Side-chain swaps in an antibody Fv modelled against Immunity protein 35

The surface covered by the binder was a stretch of β-strands, with neighbouring loops and helix edges, on Immunity protein 35 from Streptosporangiaceae (the sequence may be a single domain of it). It displayed aromatic and aliphatic side chains, a pair of adjacent aspartates and several arginines. All structures and binding effects described here came from computation, and none was measured.

The target sequence was: MIREQETSRLASMAAVAVAEQLQRELALHGITADVNNGYGLAVVSVWHGLVVWTNDDRFWWWAGWNDQRDRPVYAWQPTTDPKRAARRIAARYGDLLASAPKRR

The starting Fv was: VH: EVQLVESGGGLVRPGRSLRLSCTVSGFTNGGARISWVRQAPGKGLEWISFIRNKARGGTKEYAASVKGRFTISRDDSKNIAYLQMNSLKTEDTAVYYCTRKSMYDDPDDDDTMKNVWGQGTTVTVSS VL: DIQMTQSPSSLSASVGDRVTITCRTSQDVGWFLAWYQQKPGKAPKLLIFDADQRQTGVPSRFSGSGSGTVFTLTISSLQPEDFAAYYCQQDFLDPWTFGQGTRLEIK

The predicted pose of the binder on its target:
């Protein structure tokens, strides 16, 4: 118990650092995102339909659906290139906003 | 293509020290962590340490079995990583590999993430 | 740390056989699982990454499947060069851990 909580907290701290890098890069694209953490992961919440996870090694996010295999597709980017990650995530966000049902 | 070559292994007595080197050559993305993995004779693979790149502060992690005795470091200007092994024990006898991931392809195409491994350097700790 | 358990620990098979090796993880690792082949005196060679993606240059008889906590490596028709040790490895959470290995021997 205590060892697992300590290990998870330390891993989450590392993941938070890279998530905050992504948050800063997203701000350069005009996107304000929240960073949260838990269980060795960090989460960058861009929009209720777009959440980016990280484990300190990769960022990943839902990118669509594979109709032939009837399963979700995840895009990912190494955390070593948060600028490219932010560009790709910003593009995904724009696509999702363009496809989302509008509320009246 | 990225290549890794380990060096510095040898025969040493318990309680002594040894420094291993991992030389990285070929094309690199410059940002990947460098890891050390060892394999005792007839046994499986054991992760022992990694060091993050400079952009991540060069932070280091160790397995419990070596923490306090081993120190990992890197010199990116020379493309070398080091493993300083102090207070060696007979159970540290192993082949030591360095490894790292290479460049990623775009995930929209078939993704190829490579873990590139050196050929290993042998450390024997014996009285 | 995430524990990785392979089964079987050893296996004897003939050229032409279909072989399946299983890796079970102590917690959900999503698709963050790799398979390696290791021949005596050689470094491990990456076969499969991200659970089911074949590394460039790996023959099509090797395939991976699974997600979460149960993963399989399948060799559809064994060749003489496939007799080796096989390891699974997770890269979901630090530290990245390995299964204990499966030794595949010729019958």
């Amino acid at each position: 118990m205590i060892r697992e909580q300590e290990t998870s907290r330390l891993a989450s701290m590392a993941a938070v650092a890279v998530a905050e890098q992504l948050q800063r890069e997203l701000a350069l694209h005009g996107i304000t995102a929240d960073v949260n953490n838990g269980y060795g992961l960090a989460v960058v919440s861009v929009w209720h339909g777009l959440v980016v996870w990280t484990n300190d090694d990769r960022f990943w996010w839902w990118a669509g659906w594979n109709d032939q295999r009837d399963r979700p597709v995840y895009a990912w980017q190494p955390t070593t290139d948060p600028k490219r990650a932010a560009r790709r995530i910003a593009a995904r966000y724009g696509d999702l906003l363009a496809s989302a049902p509008k509320r009246r | 293509e990225v290549q890794l070559v380990e060096s510095g292994g040898g025969l040493v007595r318990p309680g002594r020290s040894l420094r291993l080197s991992c030389t990285v050559s070929g094309f690199t993305n410059g940002g990947a962590r460098i890891s050390w993995v060892r394999q005792a004779p007839g046994k499986g693979l054991e992760w022992i340490s990694f060091i993050r790149n400079k952009a991540r502060g060069g932070t280091k992690e160790y397995a419990a079995s070596v923490k306090g005795r081993f120190t990992i470091s890197r010199d990116d200007s020379k493309n070398i990583a080091y493993l300083q092994m102090n207070s060696l024990k007979t159970e540290d006898t192993a082949v030591y590999y360095c490894t790292r991931k290479s460049m990623y392809d775009d995930p929209d195409d078939d993704d190829t993430m490579k873990n590139v491994w050196g050929q290993g350097t042998t450390v024997t700790v014996s009285s | 740390d995430i524990q990785m358990t392979q089964s079987p620990s050893s296996l004897s098979a003939s050229v032409g056989d279909r072989v399946t090796i299983t890796c079970r993880t102590s917690q959900d690792v999503g698709w963050f699982l790799a398979w390696y082949q290791q021949k005596p005196g050689k470094a491990p060679k990456l076969l499969i990454f991200d659970a089911d993606q074949r590394q460039t240059g790996v023959p099509s008889r090797f395939s991976g499947s699974g997600s979460g906590t149960v993963f399989t490596l399948t060799i559809s028709s064994l060749q003489p060069e496939d007799f080796a040790a096989y390891y699974c490895q997770q890269d979901f959470l630090d530290p990245w851990t390995f299964g204990q290995g499966t030794r595949l021997e010729i019958k």

Numbering ran sequentially along each chain and followed no antibody scheme. Binder residues are labelled heavy or light, and unlabelled residues belong to the target. Each mutant was built on the baseline, the best design up to that point.

The first mutant combined heavy Met103Tyr and Tyr104Thr in CDR-H3. The methionine had made no lasting contact, and the tyrosine had rested on target Pro78. This mutant was predicted to be the stronger binder and became the baseline. Heavy Tyr103 lay against Arg58 and Trp76, while heavy Thr104 only grazed Trp76. Moving the ring one position along may have placed it better, since tyrosine can stack with both arginine and tryptophan.

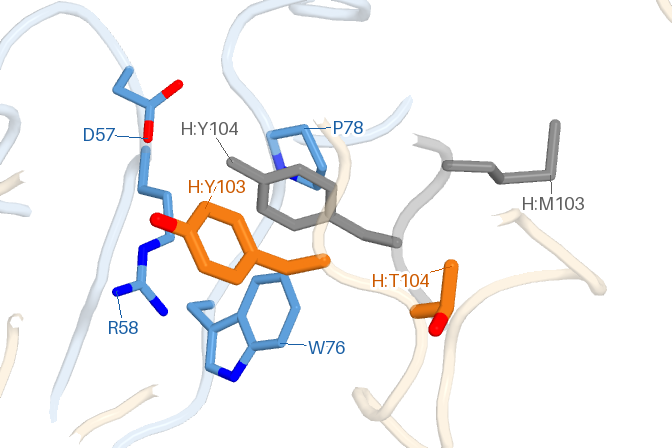
Heavy Met103Tyr and Tyr104Thr, with old side chains in gray, new ones in orange and target Asp57, Arg58, Trp76 and Pro78 in blue. Here and below, any dashes link polar atoms that lie close in one sampled model; a bond that most other predictions lack is treated as absent in the text.

Heavy Asp105Val and light Phe32Met came next. The aspartate had brushed Trp76, and the phenylalanine had lain on Arg58 and Trp60. The pair outperformed the baseline in the model and was carried forward. Heavy Val105 made no stable contact and light Met32 retained Trp60, while the binder shifted, bringing heavy Tyr103 onto Pro78 and giving up contacts with Gln21 and Thr80. A flexible methionine may have eased this repositioning, though neither swap was tested alone.

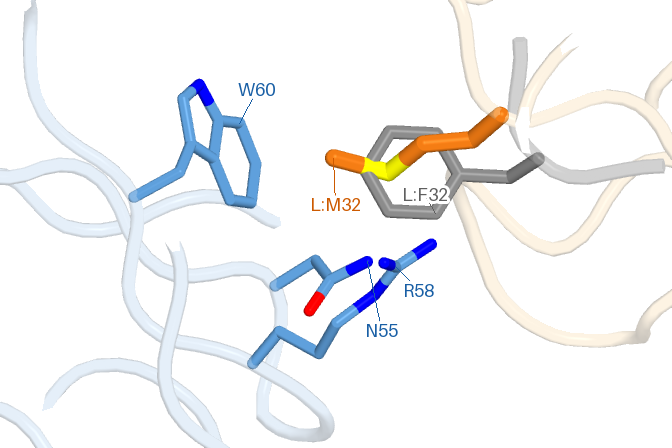
Light Phe32Met beside target Asn55, Arg58 and Trp60.

Light Met32Leu and Phe92Asp altered two residues that touched Trp60, the phenylalanine also covering Leu41 and hydrogen-bonding to Asn55 through its backbone. Predicted binding was far inferior to the baseline's, and the pair was discarded. No reliable bound structure emerged. Burying a carboxylate against a hydrophobic patch was a plausible cause, although the branched leucine may also have fitted poorly.

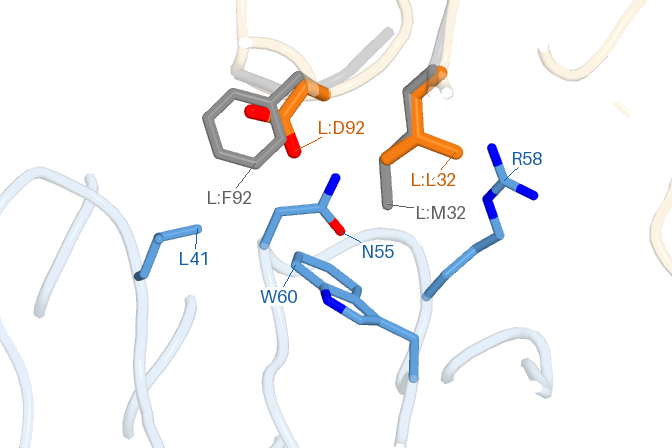
Light Met32Leu and Phe92Asp, laid onto the earlier pose, with target Leu41, Asn55, Arg58 and Trp60.

Heavy Gly31Tyr and Arg33Ser changed a glycine at the edge of Thr80 and an arginine salt-bridged to Asp56. The computed result was poorer binding, so the baseline stood. The tyrosine scarcely reached Thr80, the serine engaged nothing, and light-chain contacts with Asn55 and Asp57 lapsed. The likeliest cost was the missing positive charge beside the aspartates.

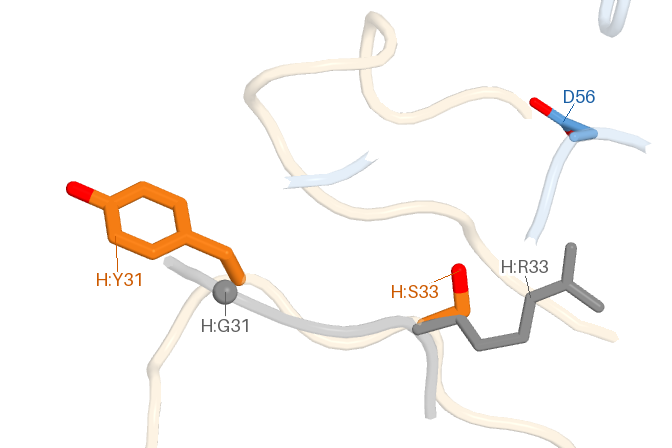
Heavy Gly31Tyr and Arg33Ser with target Asp56.

In heavy Arg56Leu with Lys101Leu, the arginine had touched Val18 and hydrogen-bonded to Thr79, and the lysine had paired with Asp57 near the like-charged Arg58. This mutant was dropped, as it was expected to bind far worse. Heavy Leu56 kept Val18, but heavy Leu101 hardly met Asp57, and the binder moved, taking heavy Tyr103 off Pro78. Leucine could not balance the charge of Asp57, which may account for much of the loss.

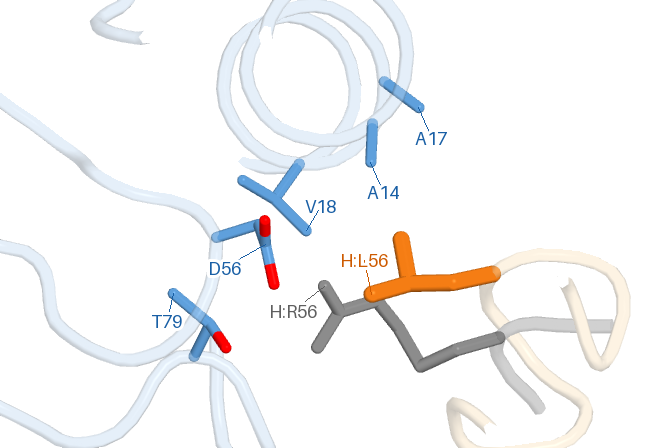
Heavy Arg56Leu among target Ala14, Ala17, Val18, Asp56 and Thr79.

Heavy Lys101Asn and light Phe92Tyr revisited the partner of Asp57 and the ring over Leu41 and Trp60. With these in place, the modelled binder fell far short of the baseline, which was retained. No trustworthy pose was obtained. Loss of the lysine's charge was again a suspect, as was a hydroxyl added to a nonpolar contact.

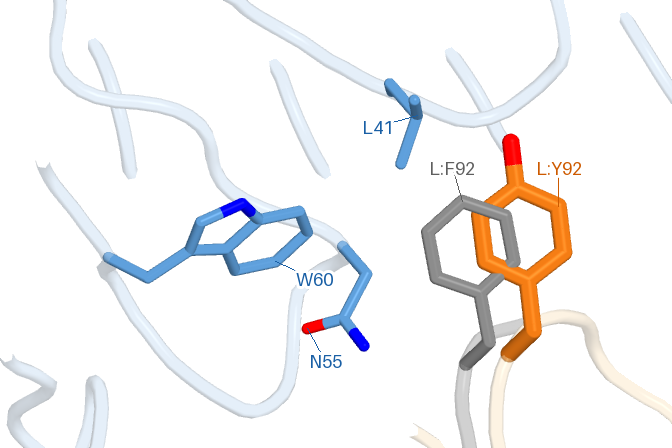
Light Phe92Tyr, laid onto the earlier pose, with target Leu41, Asn55 and Trp60.

Heavy Arg33Phe and light Phe92Leu replaced a salt-bridge partner of Asp56 and that same ring. The mutant was predicted to be much the weaker binder and was set aside. Light Leu92 preserved the contacts of its predecessor, but heavy Phe33 merely skimmed Asp56, and light Asp91 lost its salt bridge to Arg58. As with serine, removal of the arginine was the more likely cause.

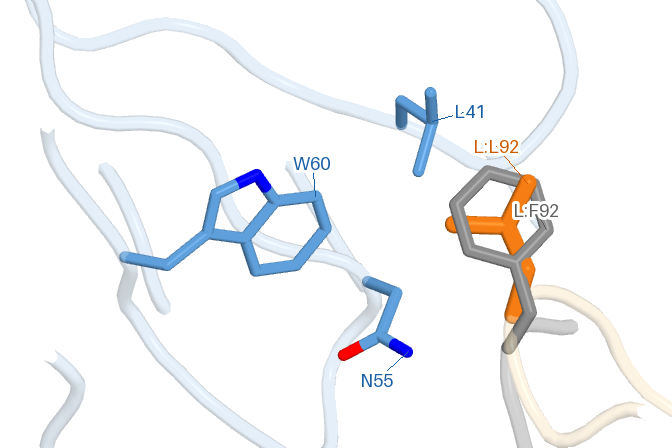
Light Phe92Leu with target Leu41, Asn55 and Trp60.

Light Gly30Phe, Phe92Val and Trp96Tyr were then combined. The glycine had had no regular partner, the phenylalanine had covered Leu41 and Trp60, and the tryptophan had leaned on Asp57. In the prediction this set surpassed the baseline and replaced it. Light Phe30 spread across Leu41, Trp53, Trp60 and Tyr74, light Val92 kept the contacts at its position, and light Tyr96 hydrogen-bonded to Asp57. The pose shifted, and light Asp91 lost its bonds to Asn55 and Arg58. Fuller burial of the aromatic patch probably helped, though the three swaps could not be separated.

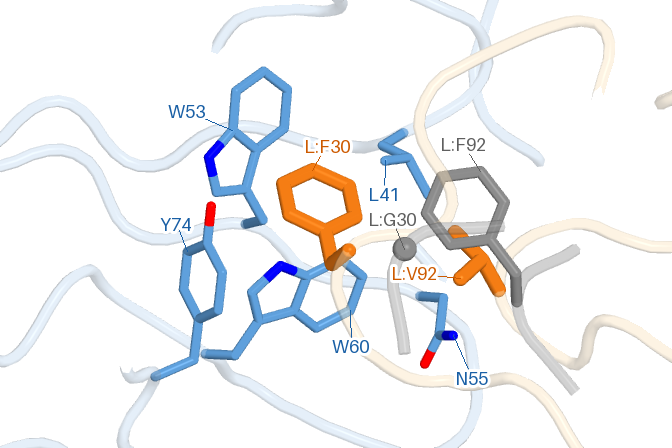
Light Gly30Phe and Phe92Val with target Leu41, Trp53, Asn55, Trp60 and Tyr74.

Light Phe30Val, Met32Ile and Asp52Lys changed that new ring, the methionine now on Arg58 and Trp60, and an aspartate bridging to Arg69 and Arg71. Computed binding proved far inferior, and the baseline was kept. In a shifted pose, light Ile32 held its contacts, but light Val30 only just reached Trp60 and light Lys52 faced Arg71. An uncovered hydrophobic patch and charge repulsion probably both contributed.

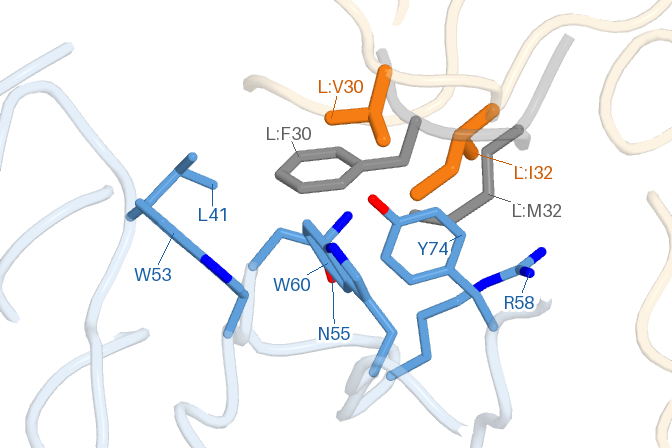
Light Phe30Val and Met32Ile with target Leu41, Trp53, Asn55, Arg58, Trp60 and Tyr74.

Heavy Asp111Met and light Gln27Tyr replaced an aspartate lying on Trp76 and a glutamine bonded to the backbone of Tyr39. Predicted binding was essentially unaffected, and neither swap was adopted. Heavy Met111 extended over Trp76, Gln77 and Pro78, and light Tyr27 rested on Tyr39. Heavy Met113, however, left Arg58 and Trp76, so gains and losses may have cancelled.

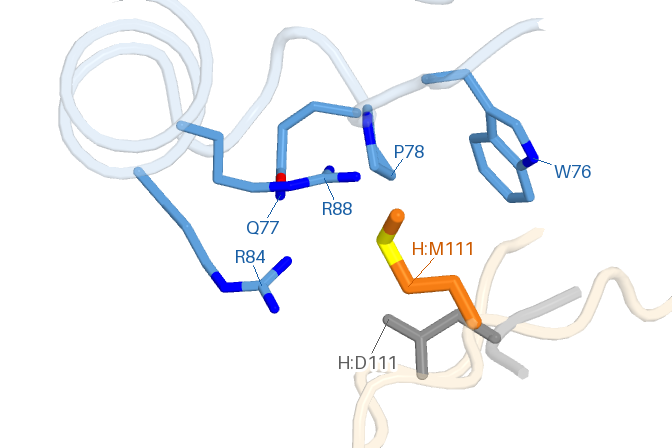
Heavy Asp111Met with target Trp76, Gln77, Pro78, Arg84 and Arg88.

Heavy Arg56Leu was next paired with light Trp31Gly. The arginine had contacted Val18 and Thr79, and the tryptophan had spanned Arg58, Trp60, Tyr74 and Trp76. The model showed neither gain nor loss, leaving the baseline in place. Heavy Leu56 settled on Ala14 and Asp56, while light Gly31 had no persistent partner. Heavy Arg33 took over Asp57 from heavy Lys101, and heavy Asp111 paired with Arg84. The contacts did not fully explain why so large a ring was dispensable, but the tolerance of heavy Leu56 pointed to heavy Lys101Leu as the earlier liability.

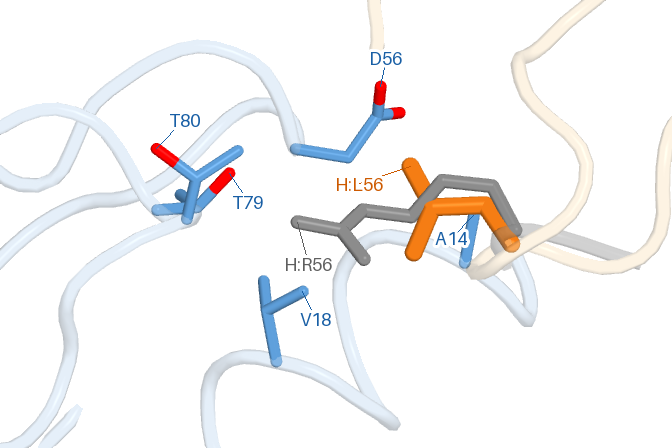
Heavy Arg56Leu with target Ala14, Val18, Asp56, Thr79 and Thr80.

Heavy Tyr103Glu and light Met32Asp introduced acids where the tyrosine had covered Trp76 and Pro78 and the methionine had touched Arg58 and Trp60. The modelled binder badly underperformed the baseline and was rejected. No credible complex was found. Despite the nearby arginine, these sites probably needed nonpolar surface against the tryptophans, where carboxylates would be costly to desolvate.

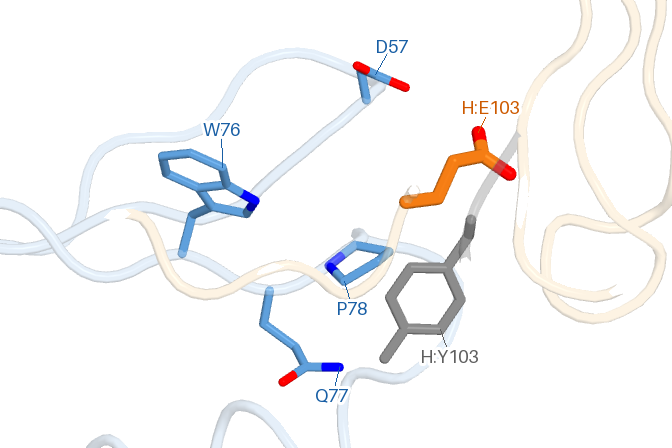
Heavy Tyr103Glu, laid onto the earlier pose, with target Asp57, Trp76, Gln77 and Pro78.

Heavy Arg56Tyr and Lys101Arg were joined with light Tyr96Ser. The arginine had engaged Val18 and Thr79, while the lysine and tyrosine had both bonded to Asp57. This mutant was predicted to be neither stronger nor weaker, and it was not retained. Heavy Tyr56 still met Val18 and Thr79, heavy Arg101 maintained the salt bridge, and light Ser96 fell out of contact. Heavy Arg33 also reached Asp57. Preserving the positive charge seemed to matter more than the tyrosine's hydrogen bond.

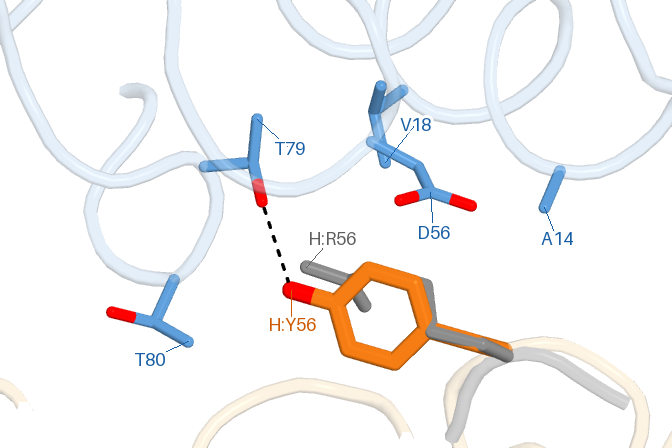
Heavy Arg56Tyr with target Ala14, Val18, Asp56, Thr79 and Thr80.

Light Asp52Trp, Leu93Asn and Tyr96Trp replaced residues that had contacted, respectively, Arg69 and Arg71, Arg9 and Gly40, and Asp57. The set matched the baseline in computed binding and was not taken forward. Light Trp52 lay on Arg71, light Asn93 bonded to the Tyr39 backbone, and light Trp96 grazed Asp57. An aromatic face against arginine may have compensated for the lost salt bridges. Heavy Lys101 also lost its bridge to Asp57, suggesting that its charge could serve without a fixed pairing.

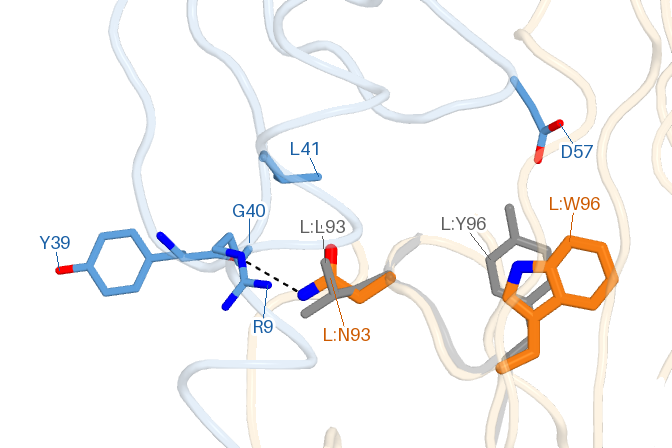
Light Leu93Asn and Tyr96Trp with target Arg9, Tyr39, Gly40, Leu41 and Asp57.

Heavy Asp111Glu and light Val92Gly changed the aspartate on Trp76 and the valine on Leu41 and Trp60. Predicted binding was inferior, and the baseline remained. Heavy Glu111 kept Trp76 and added a salt bridge to Arg84, while light Gly92 retained only the backbone bond to Asn55. The lost hydrophobic packing probably outweighed the new ion pair.

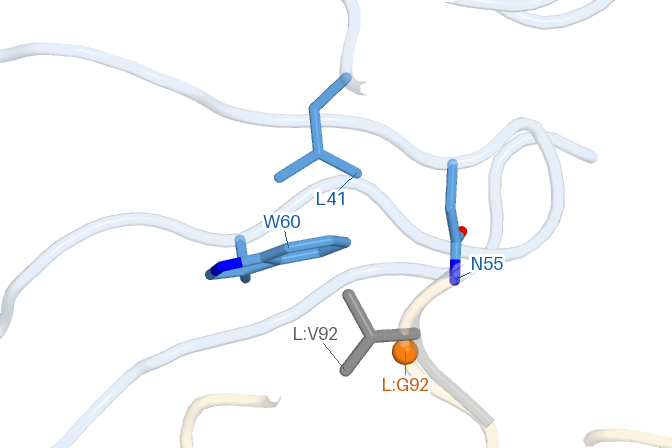
Light Val92Gly with target Leu41, Asn55 and Trp60.

The best design overall therefore carried heavy Met103Tyr, Tyr104Thr and Asp105Val with light Gly30Phe, Phe32Met, Phe92Val and Trp96Tyr. Its interface was modelled with confidence, and it was predicted to bind far better than the starting Fv.

Its sequence was: VH: EVQLVESGGGLVRPGRSLRLSCTVSGFTNGGARISWVRQAPGKGLEWISFIRNKARGGTKEYAASVKGRFTISRDDSKNIAYLQMNSLKTEDTAVYYCTRKSYTVDPDDDDTMKNVWGQGTTVTVSS VL: DIQMTQSPSSLSASVGDRVTITCRTSQDVFWMLAWYQQKPGKAPKLLIFDADQRQTGVPSRFSGSGSGTVFTLTISSLQPEDFAAYYCQQDVLDPYTFGQGTRLEIK

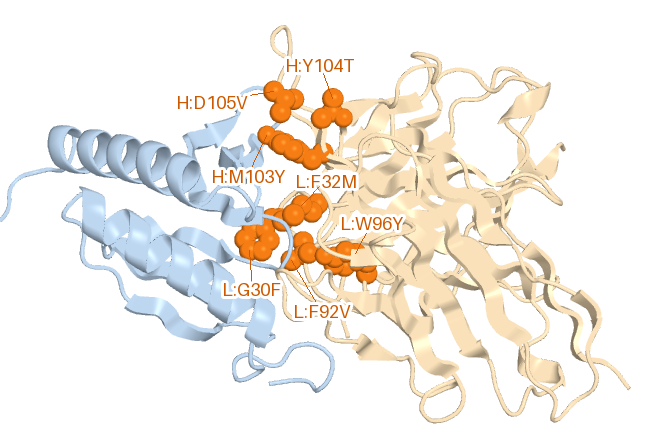
The whole final complex, with the target in pale blue, the binder in pale orange and side chains that differ from the start as orange spheres.

Taken together, the predictions favoured nonpolar cover for the target's aromatic strands and positive charge beside its aspartates, although every position was judged from combined swaps. The patch around Leu41 and Trp60 was best served by a large ring at light 30, methionine at light 32 and a hydrophobic residue such as valine at light 92, while Trp76 and Pro78 suited tyrosine at heavy 103. Asp56 and Asp57 called for arginine at heavy 33 and lysine or arginine at heavy 101. Arg71 accepted an acid or an aromatic at light 52, and heavy 56 and 111 and light 27, 31, 93 and 96 appeared more permissive. The predictions argued against neutralising heavy 33 or 101, placing acids on the tryptophans at heavy 103 or light 32 and 92, facing Arg71 with lysine, and trimming light 30 or 92 until the hydrophobic patch lay uncovered.